# A helical minibinder against magnesium-dependent phosphatase 1-like

The binder covers a surface made of loops and short helical stretches on a metazoan magnesium-dependent phosphatase 1-like protein. This surface mixes exposed aromatic rings with charged side chains, many of them acidic. The 69-residue minibinder meets it with its second and third helices.

Target sequence: MASANILMENESQHILPKILPKLVIFDLDYTLWPFWADTLYDLNYKSDGKGGIIGSRSSDKKKLYKDTRELLEILSKAKIPIAAASRTDDPPMAKNLLKLFDIDKYFSYKEIYPGCKVDHFKQFHKYSQFPYKEMLFFDDEERNIQDVSLLGVTCVHVDRGITKREFLDGLNLFSRKENKK

Starting binder: MRRRYSRRFLRFLYRRFTSASVQALIRLLHFAKRLYRRSASGRFYYYYRREMYYIKYLINLYYYVRANA

In silico complex, binder last:
Amino acid sequence: MASANILMENESQHILPKILPKLVIFDLDYTLWPFWADTLYDLNYKSDGKGGIIGSRSSDKKKLYKDTRELLEILSKAKIPIAAASRTDDPPMAKNLLKLFDIDKYFSYKEIYPGCKVDHFKQFHKYSQFPYKEMLFFDDEERNIQDVSLLGVTCVHVDRGITKREFLDGLNLFSRKENKK
Amino acid sequence: MRRRYSRRFLRFLYRRFTSASVQALIRLLHFAKRLYRRSASGRFYYYYRREMYYIKYLINLYYYVRANA
């Protein structure tokens, strides 16, 4: 489909690697957006009509990281299922944020609740039936990377939210690991 | 039925709550979140969680007062 080429770095002659994960999982806070969902203090956030959100009483404004929508669209066009794994203490707010930012439509699986992310990934494995080694995970916290990697999931630590460069490097890392088998 | 604040009490709060006060509460919320993250499975987990909810309540009270005083 021609739209997938438009959303990829085809102009730079870079394309997705041949070996792709069966599931890509993202942390939310400080991975897809630069804040913690459980520190939102307005009782009613709404879409601002420009891809962001605004608190109805406070005028508190929040945005996604600049590359978030594009990388979700790349995966969607490649027909790779996407999952959210979040330890937030405010799951209803996190679920609402996915809808308000208009990115909920990209997620096939969502595990949003406190606790060790090993439990989140056990649910992804249970519901998807994909092996852990077929999964690629992006998260800003080293402890989550350490815990989840022990399952055999390919993990990528992101420092200042996910960028298109880090996303593509993660896909290449996954492909390289699978090619050695 | 929820009790309403009197207009006299709202005007009293309006004079006491300033934008500087709410900004201090927002900073305190983020400080409490950092402590909460460090206490993840420790004995202070529920303490910091409760403090975060209380701080959010005060921030919301500020905006309620501004809208209704």

All structures and binding outcomes here are computed, not measured. Each trial mutates the running best, initially the starting binder. Residues belong to the binder unless marked as the target's.

## Around target Tyr41 and Arg57

Trial 1 combines Ile26Leu and Tyr63Trp. Against the target, this variant is predicted to perform worse than the running best. Leu26, in helix 2, still rests against target Tyr41. In helix 3, Trp63 keeps target Arg57 and Ser58 but loses Tyr41, and Asn60 loses its hydrogen bond to that residue's backbone. The larger ring may fit poorly.

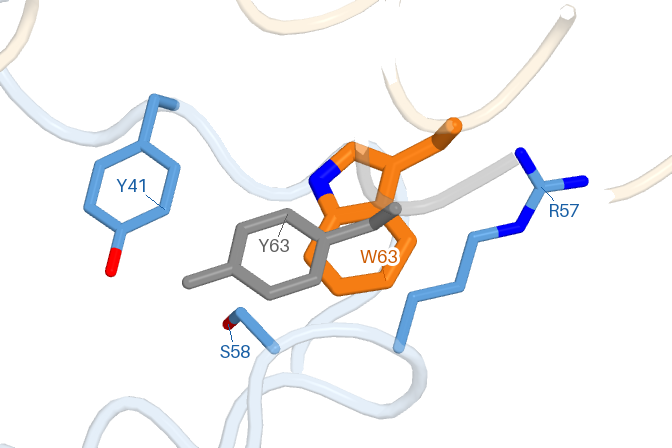
Tyr63Trp beside target Tyr41, Arg57 and Ser58, with the old side chain gray, the new one orange and target residues blue. The close-ups each come from a single predicted structure, whose polar contacts are dashed; the description keeps to bonds found in a majority of the models.

Carrying Ile59Tyr and Tyr63Phe, the trial 2 binder is predicted to be much weaker. Tyr59 still touches target Tyr41, while Phe63 retains only target Arg57. New hydrogen bonds from Tyr48 to target Asp38 evidently do not compensate.

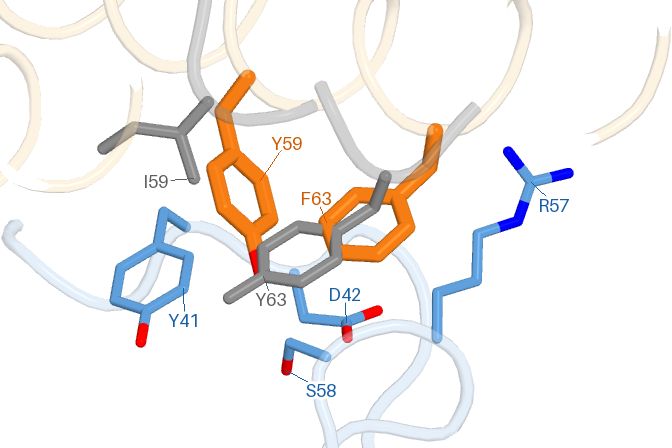
Tyr63Phe and Ile59Tyr with target Tyr41, Asp42, Arg57 and Ser58.

## Target Trp36, Asp38 and their neighbors

Binding-wise, trial 3's Ala40Met and Lys56Arg variant is predicted to be unchanged. Loop residue 40 gives up a marginal touch on target Arg143. Arg56, in helix 3, preserves lysine's hydrogen bond to the target Asp38 backbone and trades packing on target Tyr41 for links to target Leu40 and Asp90. Either long, positive side chain seems to serve.

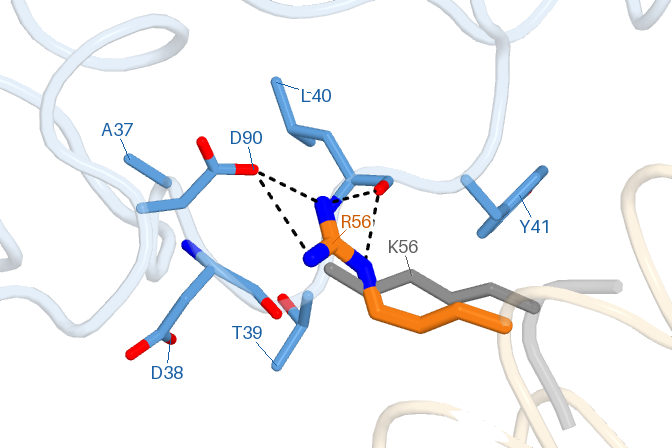
Lys56Arg with target Asp38, Leu40, Tyr41 and Asp90.

If trial 4's Leu29Phe and Arg34His are tested, the variant should come out far behind the running best. Leu29 lies against target Thr39 and Arg34 only grazes target Trp36, but the variant cannot be reliably placed. Crowding by phenylalanine is one possible cause.

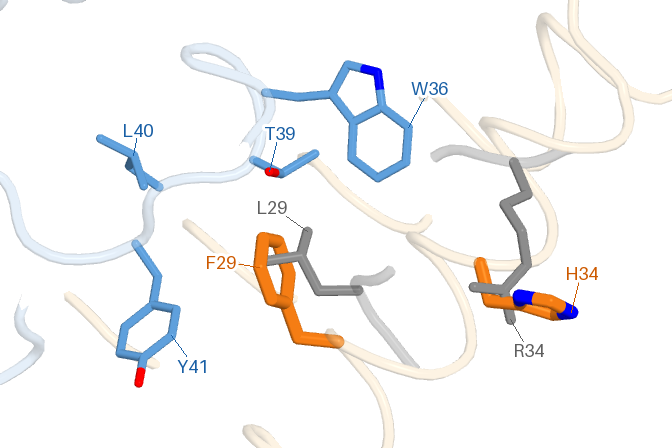
Leu29Phe and Arg34His near target Trp36, Thr39 and Tyr41.

Trial 5 pairs Ile26Leu with Lys33Tyr, and is predicted to perform far worse against the target. Tyr33, in helix 2, keeps lysine's packing on target Trp36, Asp38 and Thr39, but the salt bridge to Asp38 becomes a hydrogen bond. His30 and Met52 also lose contacts. The missing charge is a likely culprit, though Leu26 may contribute.

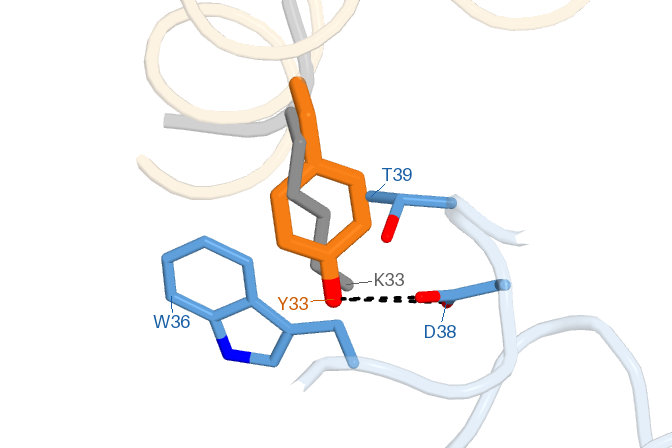
Lys33Tyr with target Trp36, Asp38 and Thr39.

With Lys33Pro and Lys56Met, the trial 6 binder is expected to be much weaker. No dependable binding arrangement emerges. Both lysines engage target Asp38, and neither replacement can imitate their charged tips. Proline also tends to break helices.

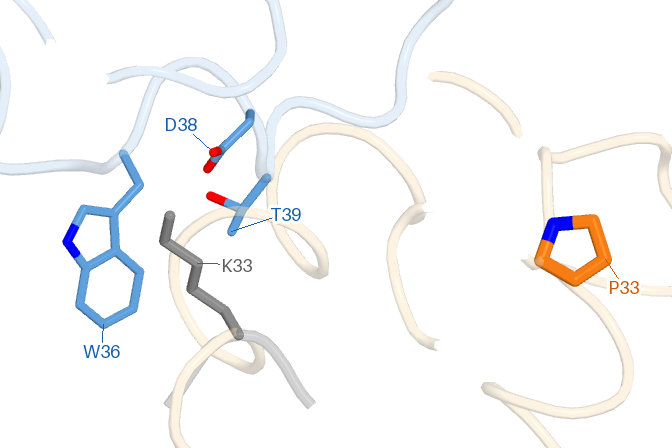
Lys33Pro, overlaid on the earlier design's pose, with target Trp36, Asp38 and Thr39.

Trial 7 introduces Lys33Glu, Arg34Asn, Tyr36Phe and Arg37Gln. Predicted binding is severely impaired, and the binder's position is uncertain. Glu33 would face the like charge of target Asp38, Phe36 lacks the hydroxyl for bonding to target Asp89, and Gln37 cannot form arginine's salt bridge to target Glu141. Stripping positive charge from this face probably matters.

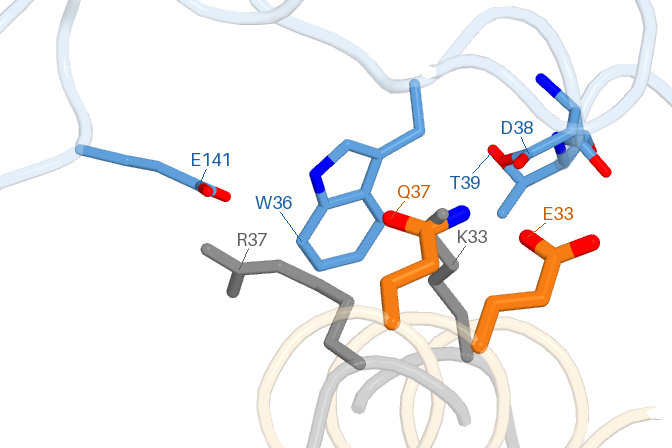
Arg37Gln and Lys33Glu, overlaid on the earlier design's pose, with target Trp36, Asp38, Thr39 and Glu141.

Trial 8's Arg34Met and Arg37Lys should come out level with the running best. Met34 leans more fully on target Trp36, while Lys37 reproduces arginine's packing on that ring and its salt bridge to target Glu141. Position 34 apparently needs no charge.

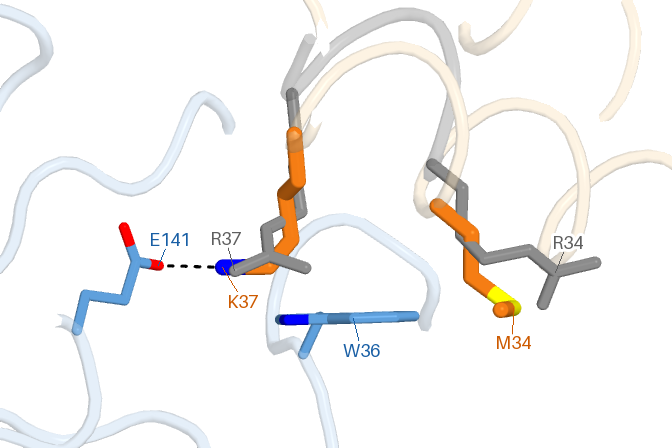
Arg37Lys and Arg34Met with target Trp36 and Glu141.

Against the target, trial 9's His30Lys and Lys56Val variant is predicted to do far worse. The modelled complex is too uncertain to read. Lys30 puts a charge where histidine packs on target Trp36 and Thr39, and valine's side chain cannot hydrogen-bond to the target Asp38 backbone. Either could be responsible.

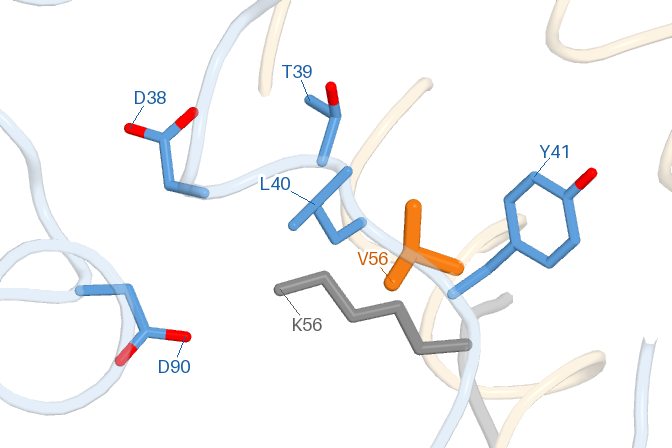
Lys56Val near target Asp38, Leu40, Tyr41 and Asp90.

## The charged rim and the adjoining Trp36 patch

Carrying Ala24Phe, Ala32Val, Arg37Lys and Ala67Glu, the trial 10 binder is predicted to be stronger, and becomes the running best. Positions 24 and 32 make no lasting target contact before or after, and Lys37 keeps arginine's partners. Near the end of helix 3, Glu67 reaches target Arg57, forming a salt bridge where alanine offered nothing. That is the likeliest source of the gain, although no variant isolates it.

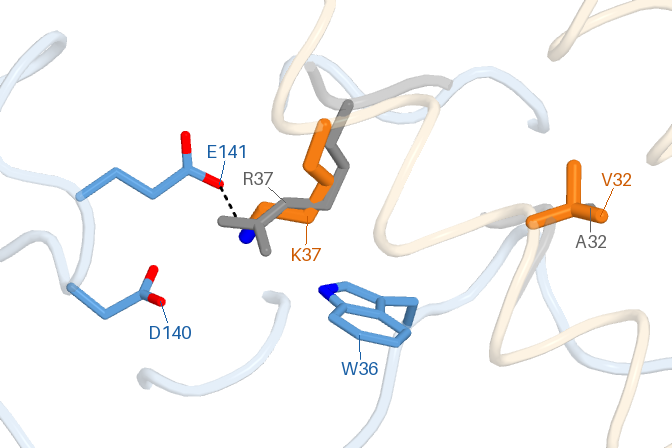
Arg37Lys and Ala32Val with target Trp36, Asp140 and Glu141.

Trial 11 applies Arg49Leu and Lys56Tyr. Binding-wise, the prediction is heavy impairment, with no trustworthy placement. In the running best, Arg49 pairs with target Asp89 and Lys56 with target Asp90. Neutral replacements forfeit these salt bridges from helix 3 to the acidic loop.

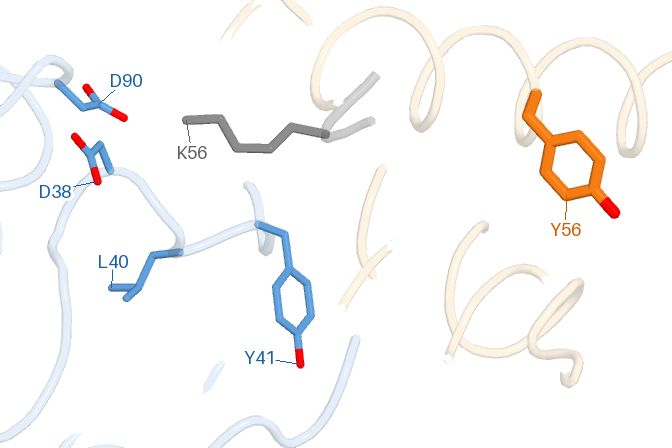
Lys56Tyr, overlaid on the earlier design's pose, with target Asp38, Leu40, Tyr41 and Asp90.

If tested, trial 12's His30Lys and Lys33Met variant should fall far behind. Its position on the target is unresolved. Methionine resembles lysine's stem but cannot form the salt bridge to target Asp38, and a lysine one turn away, facing target Trp36 and Thr39, appears to be no substitute.

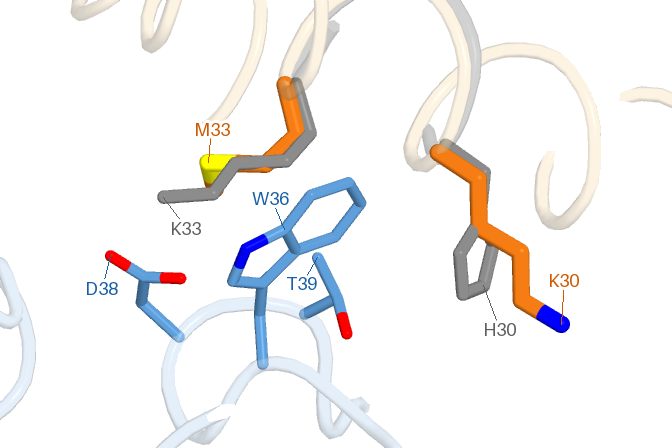
Lys33Met and His30Lys with target Trp36, Asp38 and Thr39.

## Along target Thr39 and Tyr41

Trial 13's Ile26Phe and Ile59Leu variant is predicted to perform far worse against the target. Both new residues still touch target Tyr41, and Tyr63 and Arg66 gain contacts, but His30 leaves target Thr39 and Lys56 leaves target Tyr41. Side-chain shape may matter here, though the contacts hardly explain so large a drop.

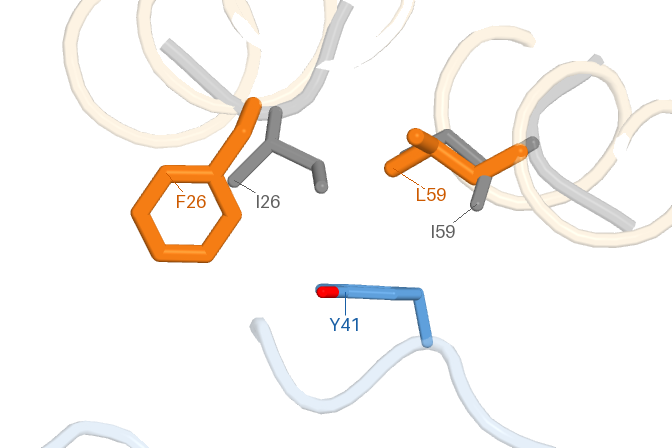
Ile26Phe and Ile59Leu with target Tyr41.

With Leu29Ile and Asn60Ile, the trial 14 binder is predicted to be no different from the running best, and neither mutation is kept. Ile29 stays on target Thr39. Ile60 keeps target Leu43 but loses the hydrogen bond to the target Tyr41 backbone, suggesting that this bond is dispensable or offset by small shifts nearby.

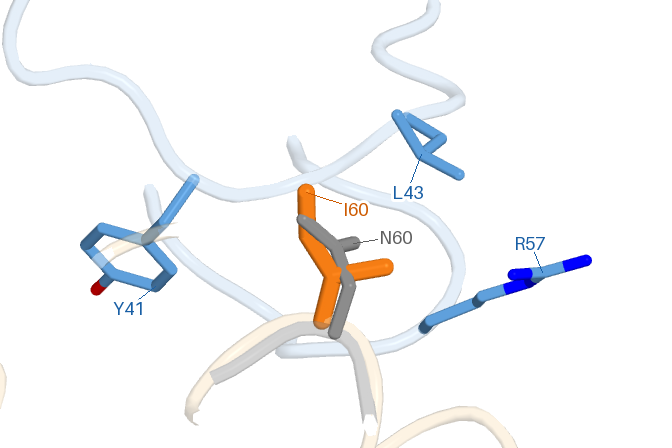
Asn60Ile with target Tyr41, Leu43 and Arg57.

Binding-wise, trial 15's His30Leu and Tyr36Lys variant is predicted to be improved, and becomes the running best. Leu30 covers target Trp36 and Thr39 with a less polar surface than histidine, and Leu29 now also reaches target Tyr41. Where Tyr36 merely rests on target Asp89, Lys36 forms salt bridges to both target Asp38 and Asp89. Both mutations make chemical sense, and their contributions cannot be separated.

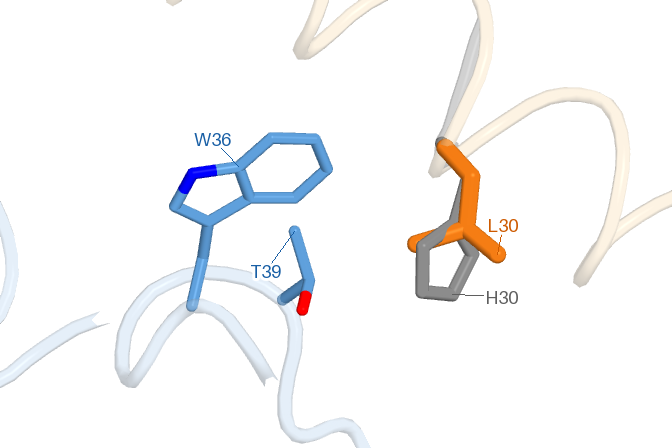
His30Leu with target Trp36 and Thr39.

Trial 16 brings Ile26Asn, Leu29Ile, Met52Leu and Ile59Leu, which should come out far behind the running best. Asn26 exchanges packing on target Tyr41 for a hydrogen bond, and Ile29 loses that ring, although Leu59 keeps it. The shorter Leu52 only skims target Asp38. Thinner nonpolar coverage plausibly explains the loss.

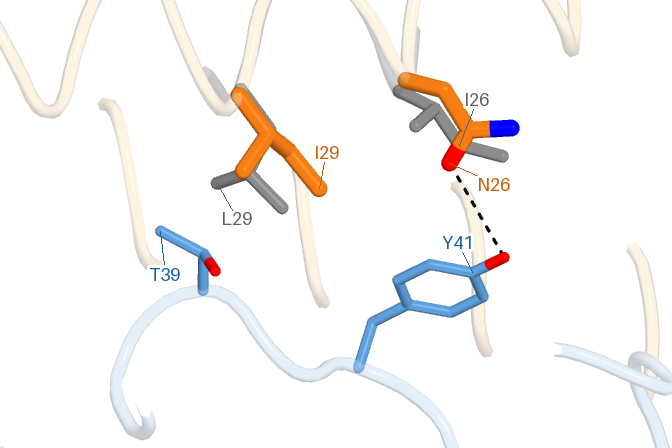
Leu29Ile and Ile26Asn with target Thr39 and Tyr41.

Against the target, trial 17's Ile26Val, Leu29Val, Ile59Val and Glu67Ile variant is predicted to perform worse. Val26 and Val59 still touch target Tyr41, but Val29 does not. Ile67 meets target Arg57 without a salt bridge, and Lys36 loses its bridge to target Asp38. New contacts from Tyr45, Tyr48 and Lys56 seem insufficient to offset the smaller side chains and lost charge pairs.

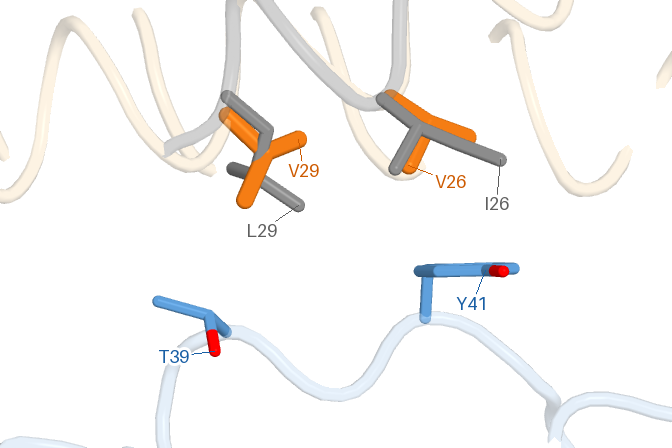
Leu29Val and Ile26Val with target Thr39 and Tyr41.

## The interface as a whole

The best design overall is that of trial 15, carrying Ala24Phe, His30Leu, Ala32Val, Tyr36Lys, Arg37Lys and Ala67Glu. It is predicted to bind better than the starting binder, with a confidently modelled interface.

Final binder: MRRRYSRRFLRFLYRRFTSASVQFLIRLLLFVKRLKKRSASGRFYYYYRREMYYIKYLINLYYYVRENA

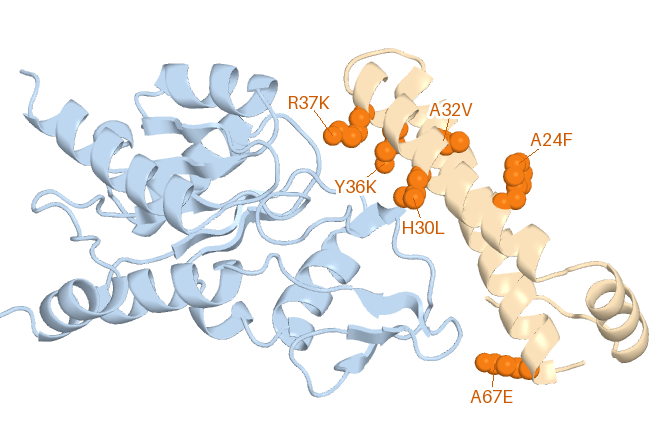
The final complex, with the target pale blue, the binder pale orange and side chains that differ from the start as orange spheres.

The predictions favor nonpolar packing surrounded by matched charges. Ile26, Leu29 and Ile59 cover target Tyr41, Leu30 covers target Trp36 and Thr39, Met52 lies against target Asp38, and Tyr63 rests on target Arg57 and Ser58.

For the target's acidic residues, the predictions favor long, positive side chains: Lys33 and Lys36 at Asp38, Lys36 and Arg49 at Asp89, lysine or arginine at position 37 for Glu141, and either at position 56 for the Asp38 backbone. Target Arg57 appears to prefer an acidic partner, Glu67. Positions 34, 40 and 60 look more forgiving.

Since mutations always came in groups, the cautions are inferences. The predictions argue against removing the positive charge at 33 or 56, placing lysine at 30 or phenylalanine at 29, swapping the ring at 63, and replacing the isoleucines at 26 and 59, even with close relatives.